# Side-chain replacements in an antibody Fv directed at a substrate-binding domain

The target is a substrate-binding domain-containing protein from Gammaproteobacteria, and the sequence used may represent only one of its domains. The site is a largely helical surface on which arginines border exposed hydrophobic and aromatic side chains.

Target sequence: GHQRIALLGENNNQAFILQRRNGFLDALREAGLSDAWLRSVPATRRGGYQATLELLRLPEPPTAIITDCNTHGDGAAMALAHLGRLT

Starting Fv: VH: QVQLVQSGAEVRKPGASTKVSCKASGYTFTSYYMHWVRQAPGQGLEWMGIILPANGKTTYAQKLQGRVTMTRDTSTSTVYMELSSLRSEDTAVYYCARENYDEATGEIFLDYWGQGTLVTVSS VL: QSVLTQPSSVSGTPGQRVTISCSGSSSDIIDDGVNWYQQLPGTAPKLLIYGNNLRPSGVPDRFSGSKSGTSASLAISGLQSEDEADYYCAAWDFDGFRWVFGGGTKLTVL

This is the structural model for those sequences.
């Protein structure tokens, strides 16, 4: 059901990270969905937090967020908890 | 008006447990992290842990791991901090504090604090 | 293992400007955004400054914050007798997932 899907991906050049990102991009293309909400950020809690705050302040924010590591997930959860009182 | 109202002062013997409550009002309880911070007499502030009331997820200070438990009751908008195996060094004022953030910058801070609960551990 | 270090005490006379320093173990903890809390005797801490230099509504503009490198500072201009209190710097350490507090500074108004 979600049409605006974000991915918080690690910002390194290891092959499996690039393959995962490309697989996500292929899935979006197959579904006819935009890649406008893909972000490559450091694998840190701060990185996940800041990227999620940025995404949710866009004029057209994502309706779903996928994280590729636990630290991104922890950071995103903190941002979502903060922003939940605004929606 | 945001308020955090804590339970009253307690006196405990070494080896016992204490459970301090913090009742929140004036805001959406489940949307804000709650922290516990303690202050031994004449000493500074020491962070104890964090709980997200929406799902009860916690993280505790390493020093207190295994002795501290934080819980919440969303029906009463109350968080609890329980500290077991009490020692004289646990004598302190215990505070709950609400975490907030600046929408424009993402900066994080503790904007409202409970009045504090003195827990005295004496033999 | 982030640490914030403060002087144990500072003093001033009414009308003066005083500063309280907060030295971080690295620039990362300072860049996470330093808070300053005022604790009047017998009361809970009160937020004065967050994000190194941002002032919440209701806090007088004679309280200001700044940072440089591995240090943050709280400045109090127009010192008043009611400013006599303990002052703590603090930051949320994202990597350690914990609040770090400085040891506190006792401000005496002479």
């Amino acid at each position: 059901g979600h049409q605006r899907i974000a991915l918080l991906g690690e910002n390194n050049n290891q092959a499996f990270i690039l393959q995962r990102r490309n697989g996500f991009l292929d899935a979006l293309r197959e579904a006819g969905l935009s890649d406008a909400w893909l972000r490559s950020v450091p694998a840190t809690r701060r990185g996940g937090y800041q990227a999620t705050l940025e995404l949710l302040r866009l004029p057209e924010p994502p309706t779903a967020i996928i994280t590729d590591c636990n630290t991104h997930g922890d950071g995103a959860a903190m941002a979502l908890a903060h922003l939940g009182r605004l929606t | 008006q945001v308020q955090l109202v804590q339970s009253g002062a307690e006196v405990r013997k070494p080896g016992a447990s204490t459970k301090v409550s913090c009742k929140a009002s004036g805001y959406t309880f489940t949307s804000y992290y709650m922290h516990w911070v303690r202050q031994a007499p004449g000493q500074g502030l020491e962070w104890m842990g964090i709980i997200l009331p929406a799902n009860g997820k916690t993280t505790y200070a390493q020093k207190l791991q295994g002795r501290v438990t934080m819980t919440r009751d969303t029906s009463t908008s109350t968080v609890y901090m329980e500290l077991s195996s009490l020692r004289s060094e646990d004598t302190a004022v215990y505070y709950c504090a609400r975490e907030n953030y600046d929408e424009a910058t993402g900066e994080i801070f503790l904007d409202y604090w409970g009045q504090g609960t003195l827990v005295t551990v004496s033999s | 293992q982030s640490v914030l270090t403060q002087p144990s005490s500072v003093s001033g006379t009414p009308g003066q400007r005083v500063t309280i320093s907060c030295s971080g173990s690295s620039s990362d903890i300072i860049d996470d955004g330093v808070n300053w809390y005022q604790q009047l005797p017998g009361t809970a801490p009160k937020l004065l400054i967050y994000g190194n230099n941002l002032r919440p509504s209701g806090v007088p503009d004679r309280f200001s914050g700044s940072k440089s490198g591995t240090s943050a500072s709280l400045a109090i201009s127009g010192l008043q007798s009611e400013d006599e209190a303990d002052y703590y710097c603090a930051a949320w350490d994202f990597d350690g997932f914990r609040w770090v507090f400085g040891g506190g500074t006792k401000l005496t108004v002479l």

Numbering is sequential along each chain. H: and L: mark the binder's heavy and light chains, and unprefixed residues belong to the target. All structures and outcomes are computed, and none has been tested experimentally. Each variant is built on and compared with the template, the best design so far, and its replacements are kept only if it becomes the new template.

## H:S31P + H:Y33A + L:F97Y

In the starting template, H:S31 rests against R85, H:Y33 against M78 and A81, and L:F97 against R45. The predictions suggest that replacing all three hurts binding. The variant has no reliable placement on the target. Losing the H:Y33 ring is a plausible cause, but proline may also distort CDR-H1.

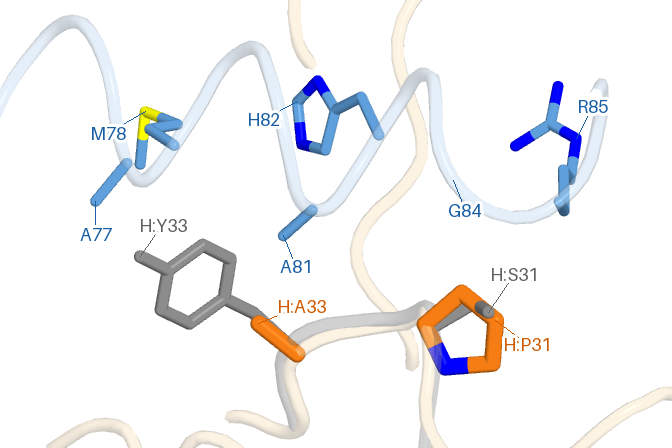
H:S31P and H:Y33A are overlaid on the template pose near M78, A81 and R85, with old side chains gray, new ones orange and target residues blue. Only one of the repeated predictions is pictured each time, with dashes for its possible hydrogen bonds; the text follows the consensus of the predictions, so the two can differ.

## H:N100Q + L:D95P + L:F97M

H:N100 hydrogen-bonds to R85, while R45 meets both the backbone of L:D95 and the ring of L:F97. The combined change is predicted to weaken binding, and no dependable pose emerges. Altering two neighbors of R45 together may unsettle CDR-L3, particularly as proline restricts the backbone.

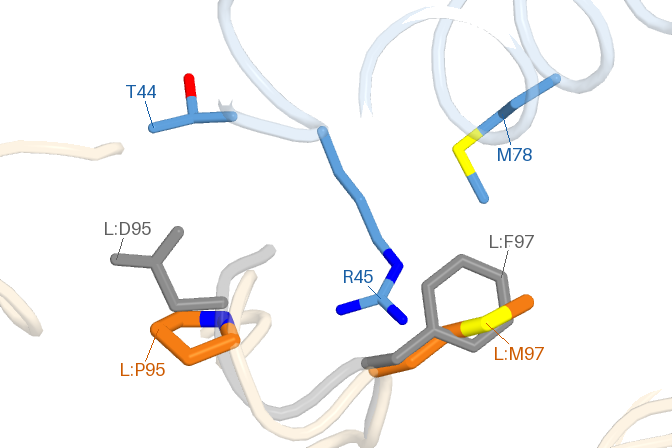
L:D95P and L:F97M are overlaid on the template pose beside T44, R45 and M78.

## H:Y101N + H:G106E + L:F97L

H:Y101 lies across H82, L83 and R85 and hydrogen-bonds to the H82 backbone. The H:G106 backbone bonds to Y49, and L:F97 touches R45. This variant shows a computed loss in affinity. Its position is uncertain; removing two aromatic rings may cost too much contact surface.

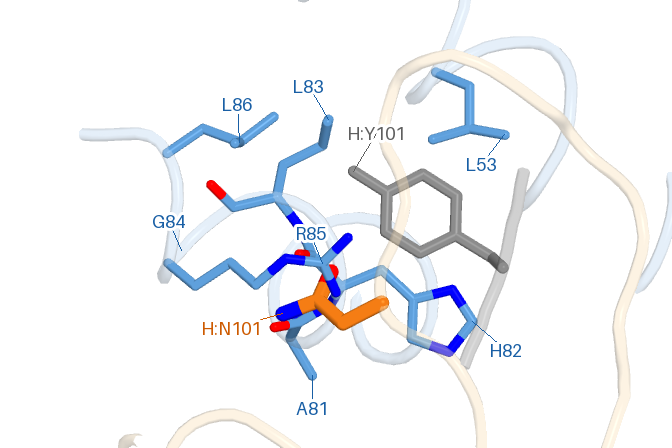
H:Y101N is overlaid on the template pose near H82, L83 and R85.

## L:D95L

L:D95, in CDR-L3, hydrogen-bonds to R45 through its backbone. Swapping in leucine is expected to leave a weaker binder, and the complex is poorly defined. Leucine could in principle keep a backbone bond, so that contact does not explain the result. Aspartate may instead support the loop's shape or complement the nearby arginines.

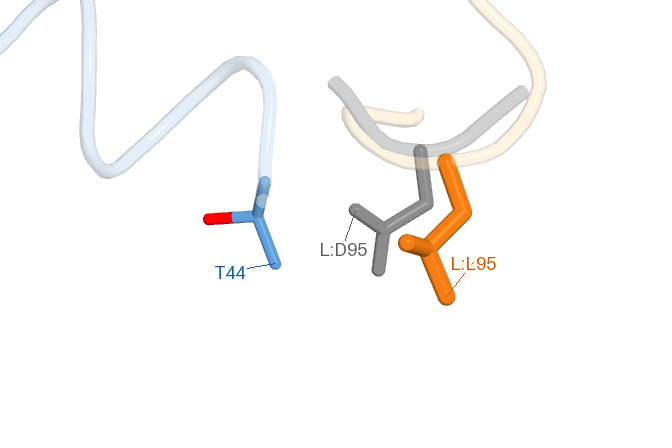
L:D95L is overlaid on the template pose next to T44.

## H:Y32T + H:Y101K + L:F94Y

H:Y32 touches R85, H:Y101 spans H82, L83 and R85, and L:F94 lies against R45, R46 and Y49. These replacements seem, in the predictions, to hurt binding. No convincing pose is found. Lysine brings positive charge toward R85, which may be unfavorable, although its effect is not isolated.

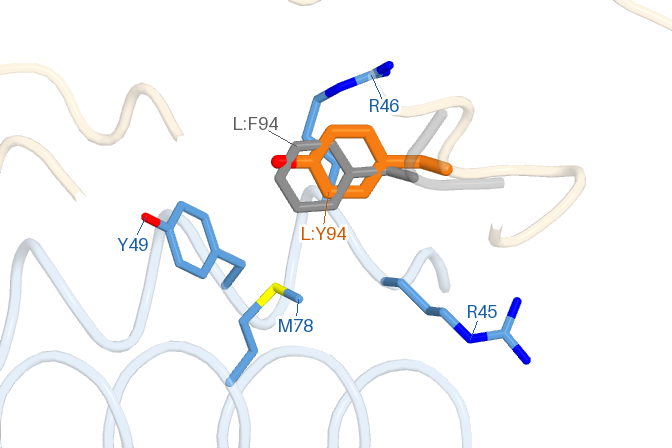
L:F94Y is overlaid on the template pose among R45, R46, Y49 and M78.

## H:Y33K

The ring of H:Y33, in CDR-H1, covers M78 and A81. The change to lysine is predicted to hurt binding and leaves the binder without a settled position. A flexible, charged side chain is probably a poor substitute for a flat ring on this nonpolar patch.

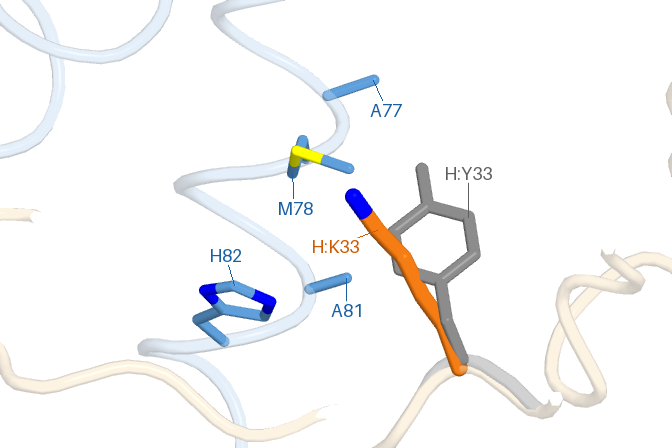
H:Y33K is overlaid on the template pose beside M78 and A81.

## H:Y32W + H:I108V + L:D95G

H:Y32 contacts R85, H:I108 sits against Y49 and H82, and the L:D95 backbone bonds to R45. The variant gives a modelled loss in affinity, with no trustworthy pose. Valine may fill the space less well and glycine may loosen CDR-L3, but the contributions cannot be separated.

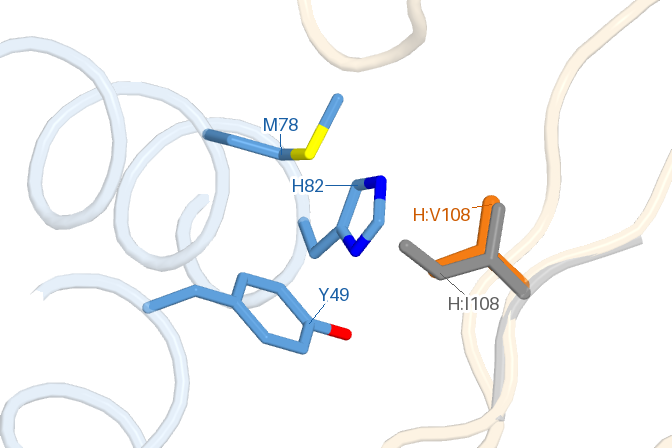
H:I108V is overlaid on the template pose near Y49, M78 and H82.

## H:L52V

H:L52 extends from CDR-H2 to A81. Swapping in valine is predicted to yield a weaker binder, whose placement is unresolved. Valine is also hydrophobic but is shorter and branches closer to the backbone, so it may fail to reach the target.

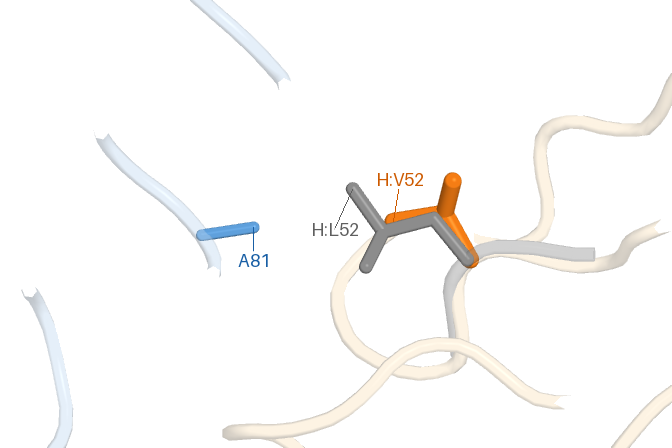
H:L52V is overlaid on the template pose opposite A81.

## H:E99Q + H:Y101L + L:F94L

H:E99 hydrogen-bonds to H82, H:Y101 covers H82, L83 and R85, and L:F94 meets R45, R46 and Y49. According to the predictions, this combination helps binding, and it becomes the template.

H:Q99 now touches M78, H:L101 lies against Y49 and H82, and L:L94 keeps the partners of the phenylalanine. Elsewhere, H:S31 and H:Y32 release R85, H:Y32 reaches H82, H:L52 moves from A81 to L86, and L:D95 gains a hydrogen bond to the R46 backbone. The smaller leucines may let the binder settle differently while preserving hydrophobic contact, though no single replacement can be credited.

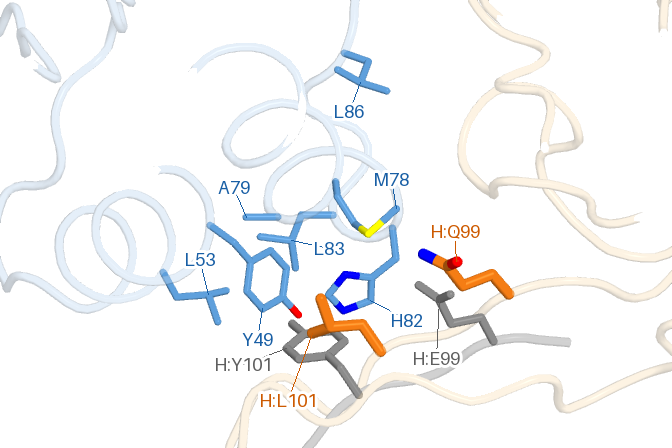
H:Y101L and H:E99Q are shown with Y49, M78, H82 and L83.

## H:Y33R + H:I108L + L:L94F

In the new template, H:Y33 contacts M78 and A81, H:I108 contacts Y49 and M78, and L:L94, which here reverts to phenylalanine, contacts R45, R46 and Y49. The change is predicted to hurt binding severely, and no reliable pose remains. Arginine on the nonpolar patch is a likely contributor, given the earlier lysine result.

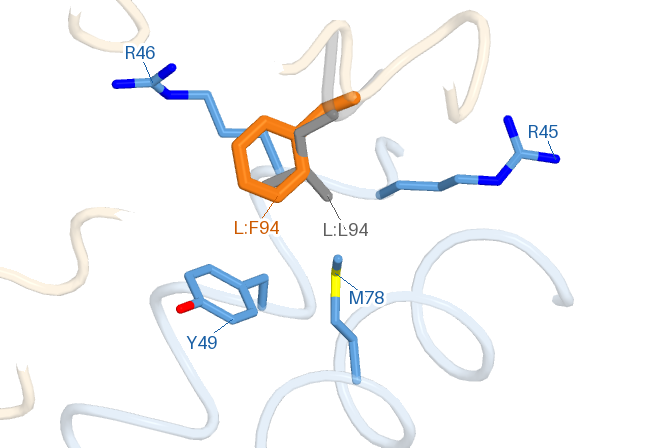
L:L94F is shown with R45, R46, Y49 and M78.

## H:G106D

H:G106, in CDR-H3, has no side chain and hydrogen-bonds to Y49 through its backbone. The aspartate variant shows a computed gain in affinity and becomes the template.

H:D106 forms a salt bridge with R57 and both touches and hydrogen-bonds to H82. H:Y33 gains a hydrogen bond to the M78 backbone. The new charge pairing probably helps to outweigh the contacts given up, which include H:Y32 with H82, H:Q99 with M78, and the backbone bond from H:E103 to R57.

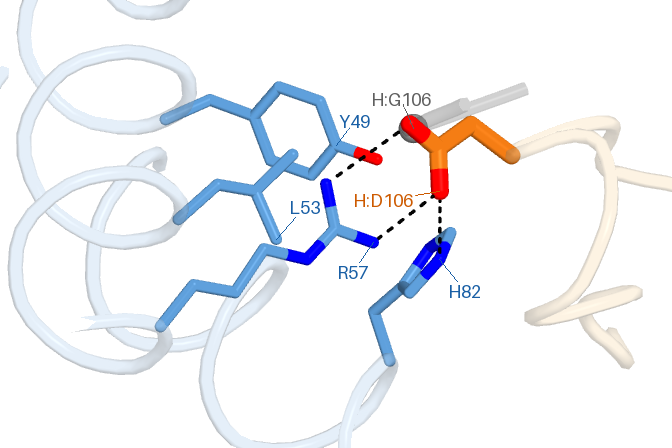
H:G106D is shown with Y49, L53, R57 and H82.

## H:K57G + H:E103R + L:G96P

H:K57 forms a salt bridge with D74, H:E103 leans on L83, and L:G96 grazes R45. Swapping in these replacements is expected to leave a much weaker binder, with no defined pose. Glycine removes the salt bridge, arginine reverses a charge near the target's R57, and proline stiffens CDR-L3; any of these could contribute.

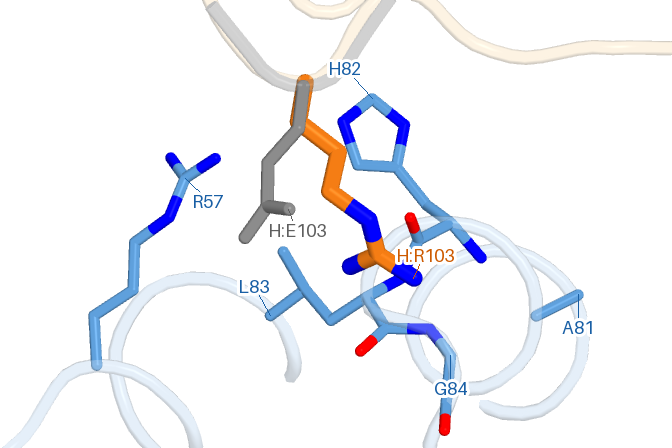
H:E103R is overlaid on the template pose near R57, H82 and L83.

## H:D106E

H:D106 engages both R57 and H82. Lengthening it to glutamate seems to hurt predicted binding. The salt bridge with R57 survives, and H:K57 gains a hydrogen bond to N70, but position 106 loses its contact with H82. Charge alone therefore appears insufficient, and the shorter aspartate probably fits this space better.

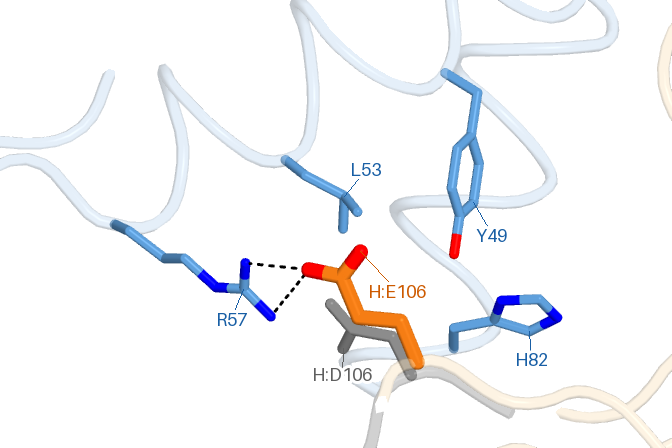
H:D106E is shown with Y49, L53, R57 and H82.

## H:F109K + L:D31T + L:W92F

Neither H:F109 nor L:D31 touches the target consistently, whereas L:W92 rests against M78. The change is predicted to help binding greatly, and the variant becomes the template.

L:F92 retains M78, while H:K109 and L:T31 still make no stable contact. H:Q99 gains a hydrogen bond to H82 as H:D106 loses its own, H:I108 reaches H82, and L:L94 releases R45. These modest shifts do not explain so large a gain. An indirect effect on loop shape is possible, but the responsible replacement is unknown.

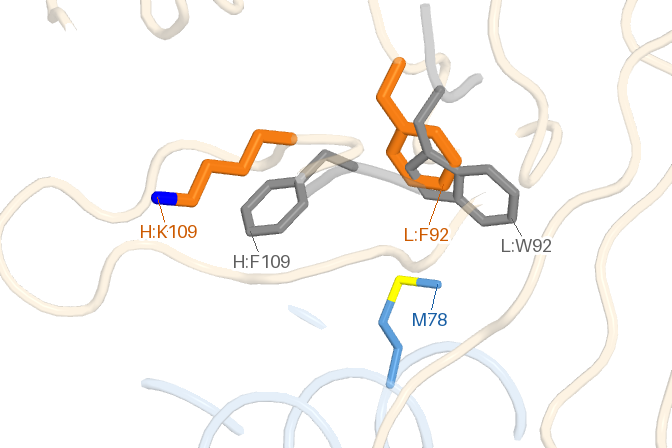
L:W92F and H:F109K are shown with M78.

## H:L101S + H:E103Y + L:F97S

H:L101 contacts H82, H:E103 contacts L83, and L:F97 spans R45, D74 and M78. The variant suffers a large computed loss in affinity and cannot be placed with certainty. The two serines remove much nonpolar surface, which the added tyrosine seems unable to make up for.

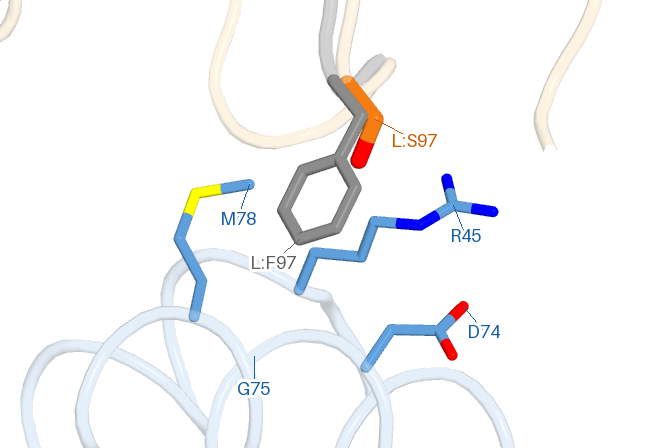
L:F97S is shown with R45, D74, G75 and M78.

## H:Y33R

H:Y33 now both covers M78 and A81 and hydrogen-bonds to the M78 backbone. Swapping in arginine alone is predicted to leave a far weaker binder, without a credible pose. As with lysine, a long charged side chain seems ill suited to this patch, and it could account for the earlier loss with H:Y33R + H:I108L + L:L94F.

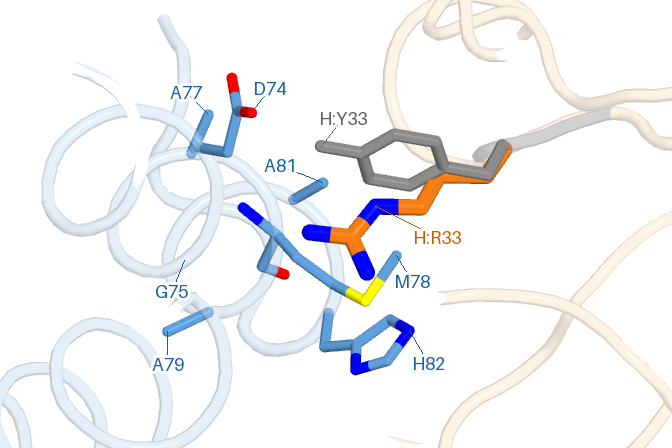
H:Y33R is overlaid on the template pose near D74, M78 and A81.

## H:Y33M

Methionine is next tried in place of the same tyrosine at M78 and A81. In the predictions, it hurts binding. H:M33 touches M78, A81 and H82 but lacks the backbone hydrogen bond, and H:Q99 loses its bond to H82. H:A54 reaches L86, H:I108 reaches Y49, and L:D95 forms a salt bridge with R46, yet these additions apparently do not compensate. Hydrophobic contact alone seems inadequate here.

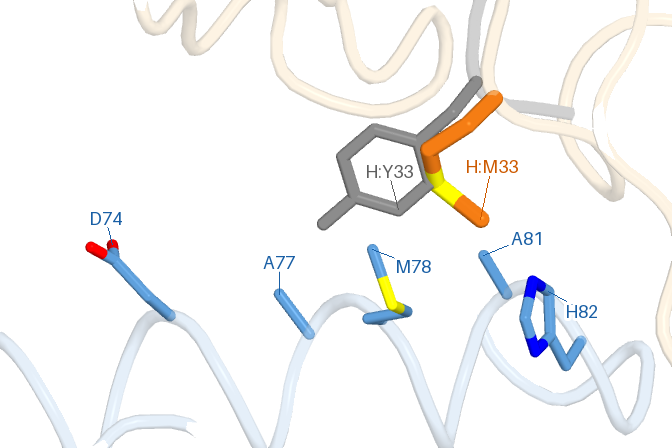
H:Y33M is shown with A77, M78, A81 and H82.

## H:Y33W

Tryptophan offers a larger ring where H:Y33 meets M78 and A81. The change is predicted to hurt binding sharply. H:W33 lies against A77 and M78, losing both A81 and the backbone hydrogen bond, although H:A54 gains contact with L86. The indole probably cannot reproduce the fit of the tyrosine ring and its hydroxyl.

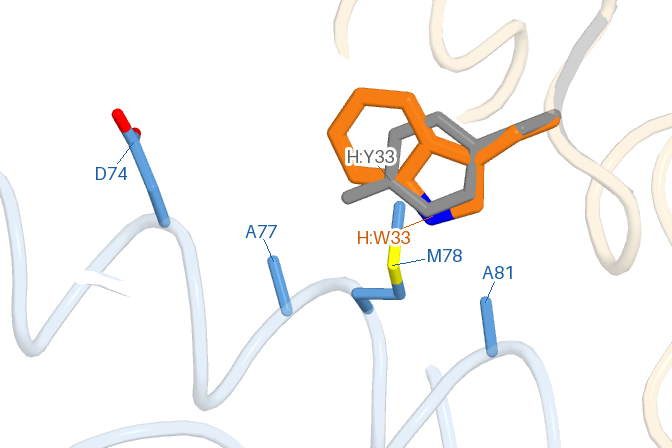
H:Y33W is shown with D74, A77, M78 and A81.

## The resulting design and what the target favors

The best design carries H:E99Q + H:Y101L + H:G106D + H:F109K + L:D31T + L:W92F + L:F94L. It is predicted to bind far better than the starting Fv, through a confidently modelled interface.

Final Fv: VH: QVQLVQSGAEVRKPGASTKVSCKASGYTFTSYYMHWVRQAPGQGLEWMGIILPANGKTTYAQKLQGRVTMTRDTSTSTVYMELSSLRSEDTAVYYCARQNLDEATDEIKLDYWGQGTLVTVSS VL: QSVLTQPSSVSGTPGQRVTISCSGSSSDIITDGVNWYQQLPGTAPKLLIYGNNLRPSGVPDRFSGSKSGTSASLAISGLQSEDEADYYCAAFDLDGFRWVFGGGTKLTVL

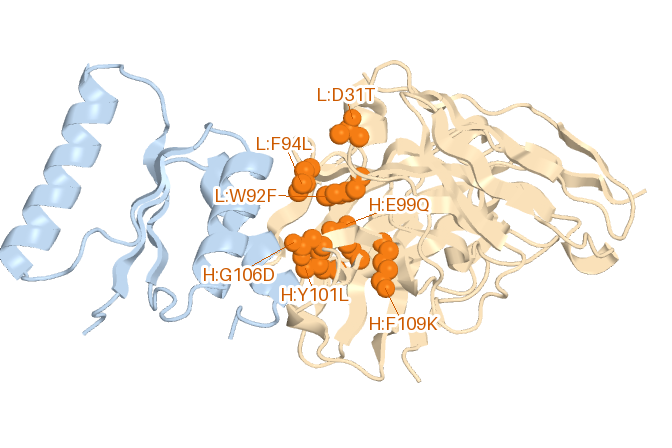
The final complex is shown with the target pale blue, the binder pale orange and the side chains that differ from the start as orange spheres.

The predictions favor ring-bearing or aliphatic side chains over the middle of the site. M78 is covered by H:Y33, L:F92 and L:F97, and tyrosine is preferred at H:33, probably because it combines a ring with a hydrogen bond to the target backbone. H82 receives nonpolar contact from H:L101 and H:I108 and a hydrogen bond from H:Q99. L:L94 lies against R46 and Y49, and H:L52 against L86.

Around this center, the predictions favor complementary charges: H:D106 with R57, L:D32 with R46, and H:K57 with D74. L:D95 adds hydrogen bonds to R45 and the R46 backbone. Support is most direct for H:Y33, H:L52, H:D106 and L:D95, each examined by single replacement. H:K109 and L:T31 are best retained together with L:F92, since their predicted benefit is known only as a group.

The predictions disfavor lysine, arginine, methionine or tryptophan at H:33, valine at H:52, leucine at L:95, and glutamate or glycine in place of H:D106. Every variant that replaces L:F97 also fares worse, although always in combination with other changes, so keeping that ring is the cautious choice.